The target was a 2Fe-2S ferredoxin from Candidatus Kryptonia.

Target sequence: MPVIDFAPLGVKIECEEGKTIFEVAKSNSIPIAESCNGDKICGHCRVQIIEGAENLSEPDFDEMKLMKEKNFSQDERLACAVKVYGDVRIKTSYW

Starting antibody Fv, numbered sequentially along each chain: VH: EVQLVESGGGLVKPGGSLKLSCTASGFTISKYNMSWVRQTPEKRLEWVAFIEKFSGDTYYPDTVKGRFTISRDNAENTLYLQMSSLKSEDTAIYYCARSYYGVLGYWGLGTTLTVSS VL: DIQMTQSPSSLSASLGGRVTITCKASQDIVDWLAWYQHKPGKGPRLLIHYGDILQPGIPSRFSGSGSGRDYSFSISNLEPEDVATYYCLQFFSRWSFGAGTKLELK

Structure prediction before any mutation:
């Protein structure tokens, strides 16, 4: 089962494949889940992928367009849209 | 250290079939979207097949749809292109390529298919 | 299908010089465009992606620009190793390549 490492928090959460980072964070009371509410149009769902980007779903056109409009770096994703299929390490600016 | 090595090219008569292979090293093939792209004798590059990493869903342009099938063997870390009902227009160098966010970042050296009477 | 019109089909330039290649898309591709170098006997080599982002390990004398439908690629301070064919690729809707530009040195 995939493991999401919320690196700055020192927390590792095991999840089912195909869950979004937002869903897993919300289910485990990680701050991003509660502050974001999963709206795909908000920029504050932003997470930085430290390791394991290849274990994540690729963004569709709508995600890519929003990420470009909000000036995401190459290593950033929308937590409410990105699905997890293997181990990944992530951080945000507020952890 | 990412490597892609195509094989299986050759000479085939029109209407014939051929299966190409692409062996990957330095990465796990099932963790990346993979494509086949061909270069025609006129030096044009054309996409011909795509397989999505986790779902295994496949996509083709109309020019080859129904005749070409992309597949993979994750245990052997190998991508395949099964081609049938071959036409002279299918003569090309065939490359496998690793896709990331739509960008084809790593390519093999190619294998040549010639379709000729 | 998105058509990519690449110009010129060939060009010749001096060592140390500068060249510019253009690609025009049949519709807005929102910077989802890459540039490749291709030499005989090798696979294409990614130089630039998302219109203007240089691939790691590629010299800064390669650059890209443009938006919407109109994109440009430039090589400055030309070196002998730059002799190749160059292609643009849109990845907005599957893939379409430009016809290629063959670069030669005088």
């Amino acid at each position: 089962m995939p493991v999401i490492d919320f690196a700055p928090l020192g927390v590792k959460i095991e999840c089912e494949e195909g869950k979004t980072i937002f869903e897993v964070a919300k289910s485990n009371s990680i701050p991003i889940a509660e502050s974001c509410n999963g709206d795909k149009i908000c920029g504050h769902c932003r997470v930085q992928i430290i390791e394991g980007a290849e274990n994540l779903s690729e963004p569709d056109f709508d995600e890519m367009k929003l990420m470009k409009e909000k000036n995401f770096s190459q290593d950033e994703r929308l937590a409410c849209a990105v699905k997890v299929y293997g181990d990944v390490r992530i951080k945000t600016s507020y952890w | 250290e990412v490597q892609l090595v195509e094989s299986g090219g050759g000479l085939v008569k029109p209407g014939g079939s051929l299966k190409l292979s692409c062996t990957a090293s330095g990465f796990t093939i099932s963790k990346y979207n993979m494509s086949w792209v061909r270069q025609t004798p006129e030096k044009r590059l054309e996409w011909v097949a795509f397989i999505e990493k986790f779902s295994g869903d496949t996509y083709y342009p109309d020019t080859v749809k129904g005749r070409f099938t992309i597949s993979r063997d994750n245990a052997e870390n190998t991508l395949y292109l099964q081609m049938s009902s071959l036409k002279s227009e299918d003569t090309a160098i065939y490359y496998c390529a690793r896709s990331y966010y739509g960008v084809l970042g790593y390519w093999g050296l190619g294998t040549t298919l010639t379709v000729s009477s | 299908d998105i058509q990519m019109t690449q110009s010129p089909s060939s060009l010749s330039a001096s060592l140390g010089g500068r060249v510019t290649i253009t690609c025009k898309a049949s519709q807005d591709i929102v910077d989802w465009l890459a540039w490749y170098q291709h030499k005989p006997g090798k696979g294409p080599r990614l130089l630039i992606h998302y219109g203007d982002i240089l691939q790691p390990g590629i010299p800064s004398r390669f650059s890209g620009s443009g938006s919407g439908r109109d994109y440009s690629f430039s090589i400055s301070n030309l070196e002998p190793e730059d002799v190749a064919t160059y292609y643009c690729l849109q990845f907005f809707s599957r893939w379409s390549f430009g016809a290629g530009t063959k670069l030669e040195l005088k």

All structures and binding outcomes here were computed, and none was checked by experiment.

Trial 1 combined heavy N33H and heavy Y101N. N33 had hydrogen-bonded to the target's E58. Y101 had bonded to E58 through its backbone and to R77, and lay against both, along with P59 and M64. Honestly, the double mutant looked like a step backward for predicted binding. It had no reliable pose. Both replacements disturbed partners of E58, so either could have been responsible.

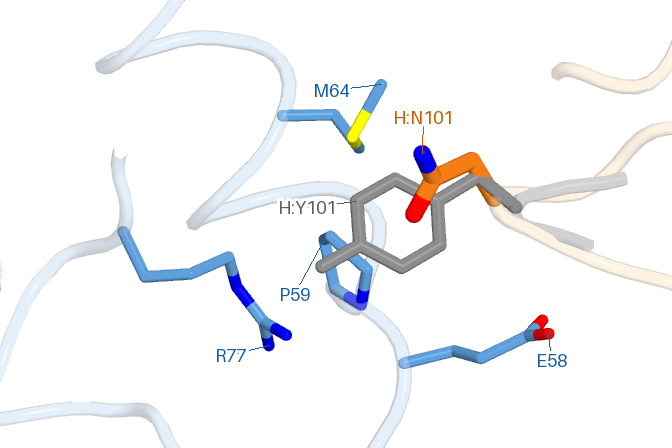
Heavy Y101N near E58, P59, M64 and R77, with the old side chain gray, the new one orange and the target's residues blue. Throughout, dashed lines are the polar contacts of just the one model drawn; a bond that most other predictions lack is treated as absent in the text.

Trial 2 made heavy F54M in the starting design, where the phenylalanine rested on the target's N55, L56 and Y85. Relative to the best design so far, F54M was predicted to bind worse. Its placement was uncertain, but a flexible methionine may have been a poor stand-in for a flat, rigid ring.

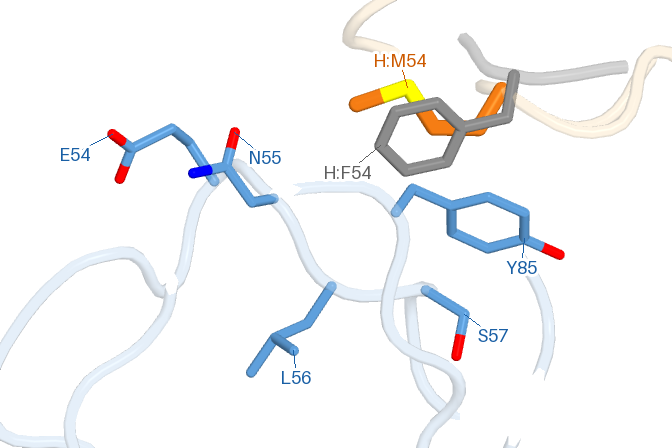
Heavy F54M with the target's E54, N55, L56, S57 and Y85.

Trial 3 tried heavy F54L against the same patch of N55, L56 and Y85. I'd call F54L a loser for predicted binding. Again no dependable pose emerged. Leucine and methionine are both hydrophobic, which suggested that this spot needed the ring's shape as well as its greasiness.

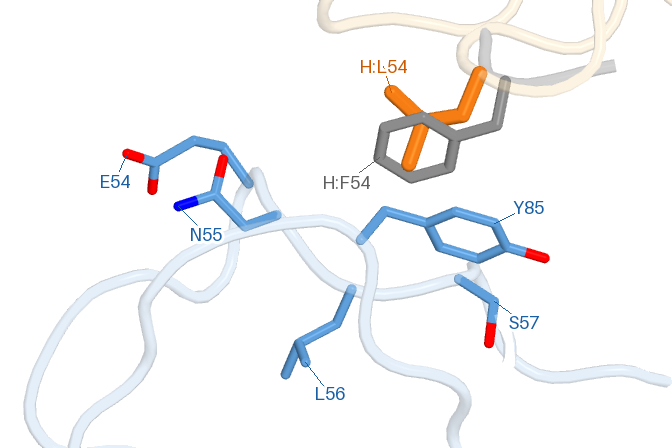
Heavy F54L beside the target's E54, N55, L56, S57 and Y85.

Trial 4 paired light W32I with light F92L. Both aromatics had touched the target's helix at F61, and W32 also reached M64. Predicted affinity following the pair turned out higher, and both were kept. I32 now met M64 and K68, L92 met K65, and light F91 picked up M64. Some contacts disappeared, including a salt bridge from light D31 to K68. The smaller side chains perhaps let the helix settle differently, though neither could be credited alone.

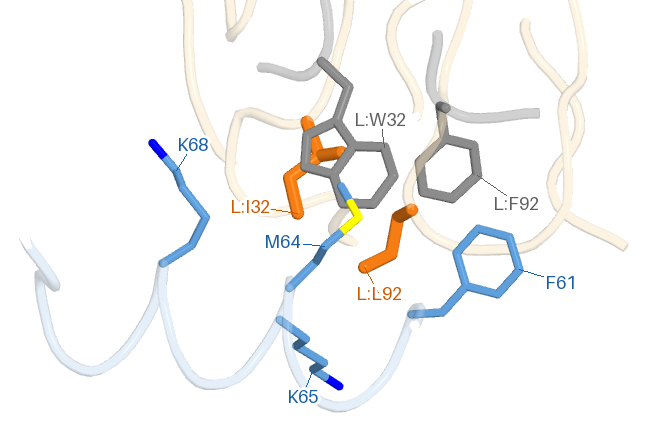
Light W32I and F92L with the target's F61, M64, K65 and K68.

Trial 5 introduced light Y50D, replacing a tyrosine that only grazed the target's M64 and K68. Honestly, the mutant looked like an improvement in predicted binding, and it was carried forward. D50 formed a salt bridge with K68. Trading an underused ring for a negative charge beside a lysine was the likely benefit.

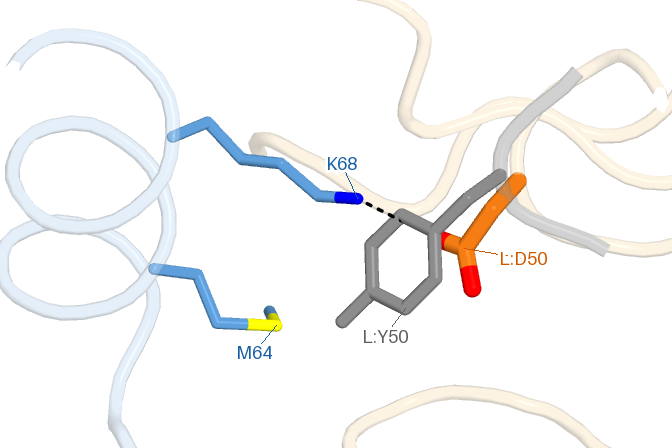
Light Y50D near the target's M64 and K68.

Trial 6 combined heavy F54I and heavy Y101W. F54 had covered the target's N55, L56 and Y85, while Y101 held E58 and P59. Relative to the best design so far, the pair was expected to bind far worse. No trustworthy pose was found. Losing the ring at 54 had already proved costly, so this said little about tryptophan at 101.

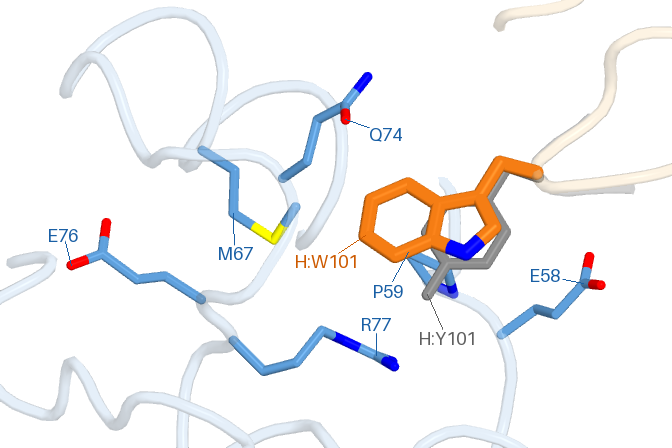
Heavy Y101W among the target's E58, P59, M67, Q74, E76 and R77.

Trial 7 made heavy G102M, where the glycine had hardly reached the target's E58. I'd call G102M a winner for predicted binding, and it stayed in. The methionine lay against D60 and F61, heavy Y101 regained M64, and heavy K53 settled against S57 and E58. A long nonpolar side chain probably filled space that glycine had left empty.

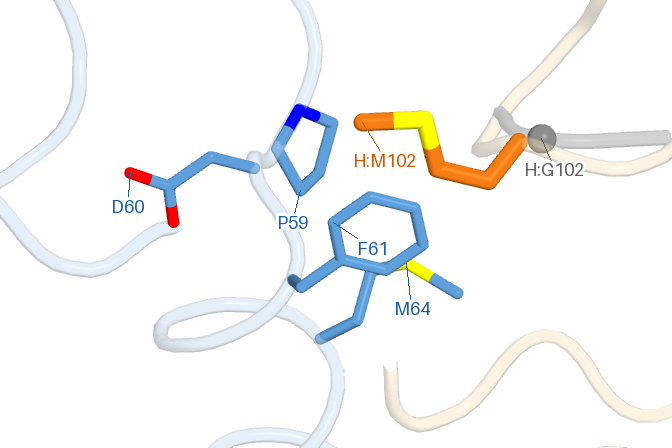
Heavy G102M with the target's P59, D60, F61 and M64.

Trial 8 brought together heavy Y101R and light I32F. Y101 had a backbone hydrogen bond to the target's E58 and touched P59 and M64, while I32 touched M64 and K68. Modelled affinity following these replacements turned out higher, making this the best design so far. R101 kept the tyrosine's contacts and added a hydrogen bond to the backbone of Q74, despite sitting near the like-charged R77. F32 spanned M64, K65 and K68. Heavy N33 and Y100 gained contact with E58, while light D50 lost its salt bridge. The extra bond or the broader coverage of the helix could have explained the gain.

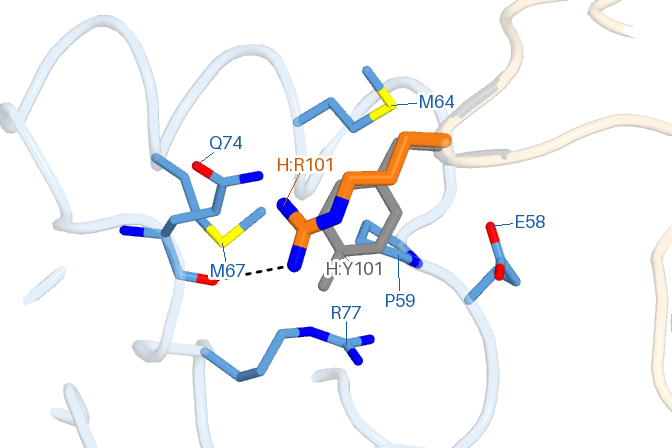
Heavy Y101R among the target's E58, P59, M64, M67, Q74 and R77.

Trial 9 tried heavy N33P with light L92V. N33 had leaned on the target's E58, and L92 on K65. Honestly, this mutant looked like a large step backward in the prediction. P33 still touched E58, but V92 met F61 instead of K65. Heavy F54 lost L56, Y100 lost E58 and R101 lost M64, while heavy K31 and Y32 gained contacts around the target's E54. The binder seemed to have shifted, through proline's constrained backbone, valine's shorter reach, or both.

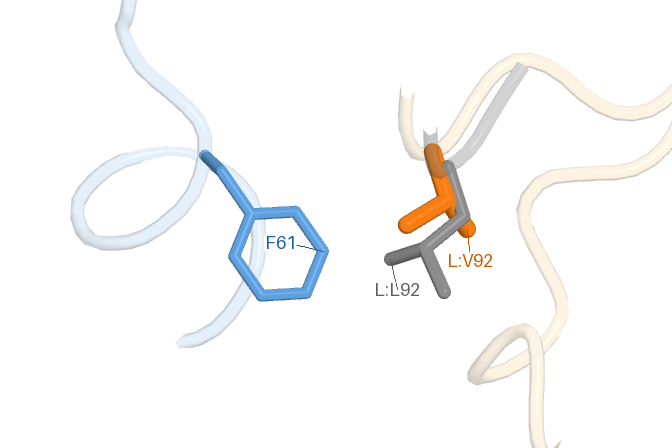
Light L92V beside the target's F61, with the old binder laid onto the new pose.

Trial 10 changed that E58 neighbor alone, with heavy N33T. Relative to the best design so far, N33T was predicted to bind worse. Threonine only brushed E58, heavy Y100 slipped off it, and R101 lost its bond to Q74, although heavy F50 reached F61. Asparagine's longer, unbranched stem and amide may have suited the space around the glutamate better.

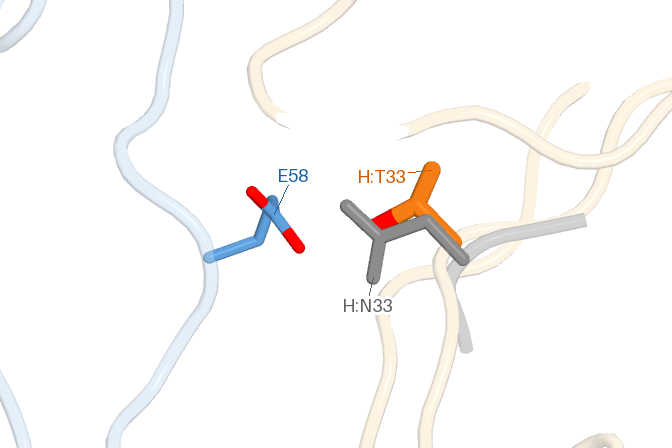
Heavy N33T next to the target's E58.

Trial 11 made light V30A, at a position with only a glancing contact to the target's K68. I'd call V30A neutral for predicted binding, and it was not adopted. Alanine was just as peripheral. Light D31 recovered its salt bridge to K68 without evident benefit, perhaps because an exposed charge pair competes with water.

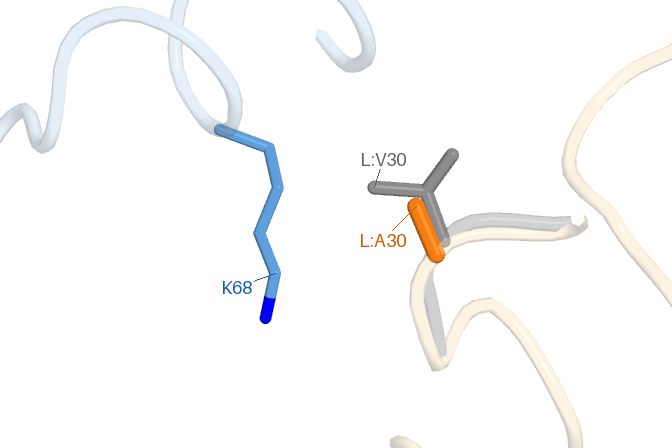
Light V30A near the target's K68.

Trial 12 tested light R94M, where the arginine had just skimmed the target's F61. Computed affinity following R94M turned out essentially unchanged, so arginine stayed. Methionine did settle against F61, but the added contact apparently counted for little.

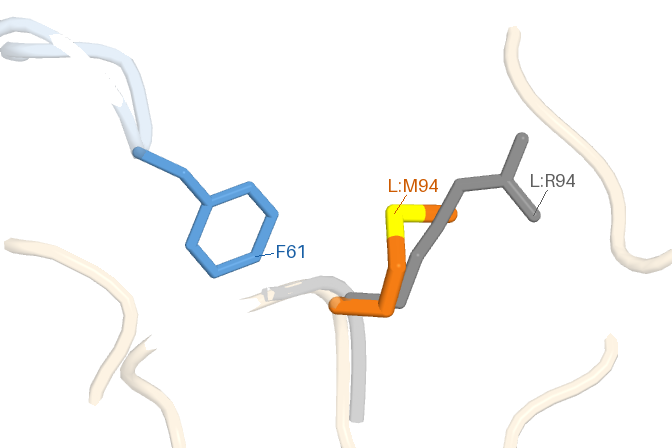
Light R94M beside the target's F61.

Trial 13 combined heavy S55Y and heavy Y100F. S55 had sat at the fringe of the target's Y85, and Y100 against E58. Honestly, the double mutant looked like a major setback for predicted binding. It could not be placed reliably. Added bulk at 55 and the missing hydroxyl at 100 were both possible causes.

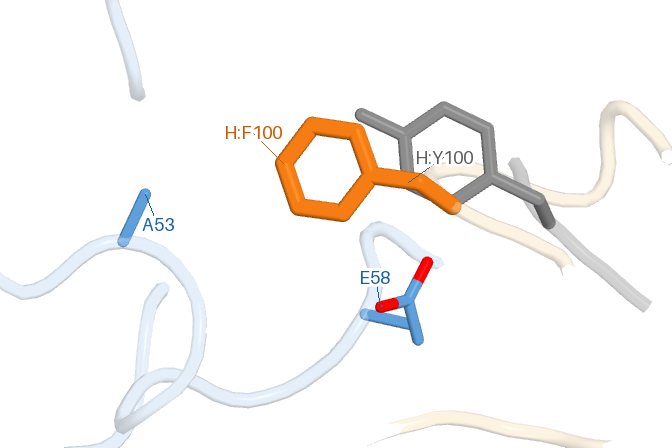
Heavy Y100F with the target's A53 and E58.

Trial 14 made heavy S55F alone, at the same serine bordering the target's Y85. Relative to the best design so far, S55F was expected to bind far worse. This pose was also unreliable. A ring here might have crowded the target or distorted the loop carrying heavy F54. That made S55Y a plausible culprit in the previous trial and left Y100F unresolved.

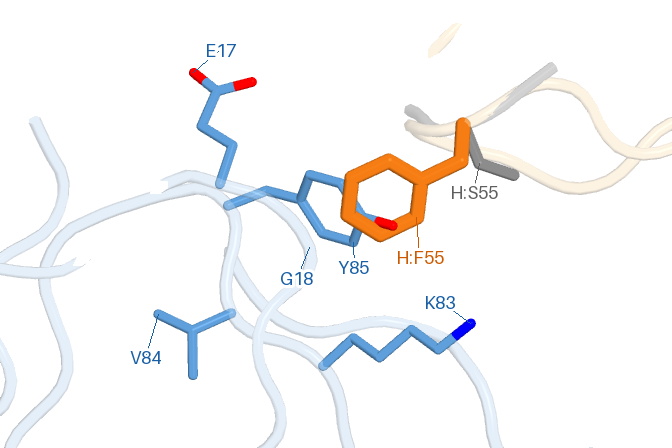
Heavy S55F near the target's E17, G18, K83, V84 and Y85, with the variant laid onto the earlier design's pose.

Trial 15 tried heavy M102A, shortening the side chain that lay on the target's D60 and F61. I'd call M102A a big loser for predicted binding. Alanine made only faint contact with E58. Heavy R101 lost M64, light L92 lost K65 and light W95 lost F61. New hydrogen bonds and a restored salt bridge from light D50 to K68 did not compensate. As with glycine, a small residue seemed to leave the helix poorly supported.

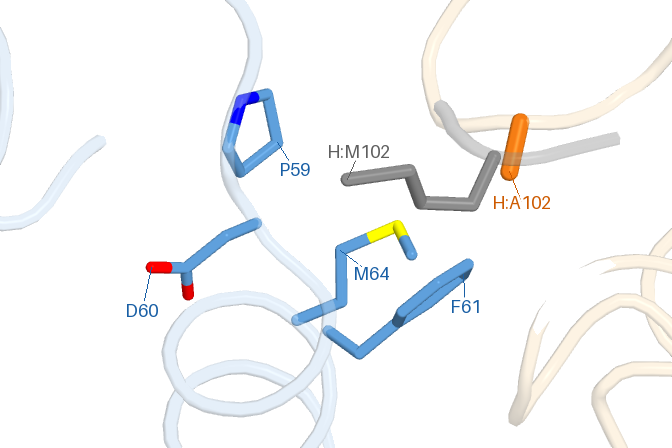
Heavy M102A with the target's P59, D60, F61 and M64.

Trial 16 made light R94L, again replacing the arginine at the edge of the target's F61. Predicted affinity following R94L turned out about the same, and it was not kept. Leucine scarcely touched F61 either. With three different side chains faring alike, this position appeared tolerant.

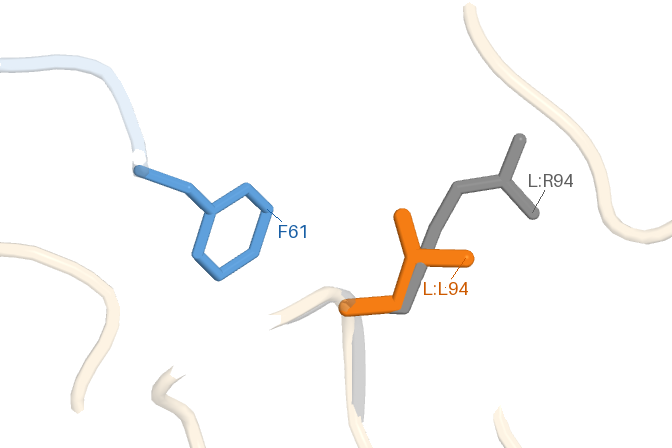
Light R94L near the target's F61.

The best design overall came from trial 8. It carried heavy Y101R and G102M with light W32F, Y50D and F92L, had a confidently modelled interface, and was predicted to bind far better than the start.

Final sequences: VH: EVQLVESGGGLVKPGGSLKLSCTASGFTISKYNMSWVRQTPEKRLEWVAFIEKFSGDTYYPDTVKGRFTISRDNAENTLYLQMSSLKSEDTAIYYCARSYRMVLGYWGLGTTLTVSS VL: DIQMTQSPSSLSASLGGRVTITCKASQDIVDFLAWYQHKPGKGPRLLIHDGDILQPGIPSRFSGSGSGRDYSFSISNLEPEDVATYYCLQFLSRWSFGAGTKLELK

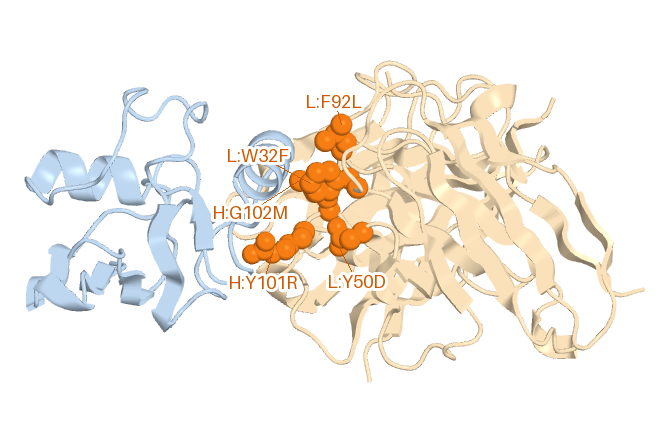
The whole final complex, with the target pale blue, the binder pale orange and the side chains that differ from the start as orange spheres.

Against this target, the predictions favored a binder that gripped both the loop from N55 to D60 and the helix from F61 to K68. On the loop, they favored phenylalanine at heavy 54, over N55, L56 and Y85, and asparagine at heavy 33, beside E58. That glutamate also met a salt bridge from heavy K53, the side chain of Y100 and the backbone of R101. Toward the helix, the clearest preference was for a long nonpolar side chain at heavy 102, against D60 and F61. Light F32, L92 and W95 covered the helix and heavy R101 reached Q74, though their individual contributions were never isolated. Aspartate at light 50 helped when introduced, but its bridge to K68 did not persist.

The changes to avoid, by these predictions, were a nonaromatic residue at heavy 54, a bulky ring at heavy 55, threonine or possibly proline at heavy 33, and a small residue at heavy 102. The replacements at light 30 and 94 made little difference, and regaining a salt bridge to K68 was no substitute for close packing along the helix.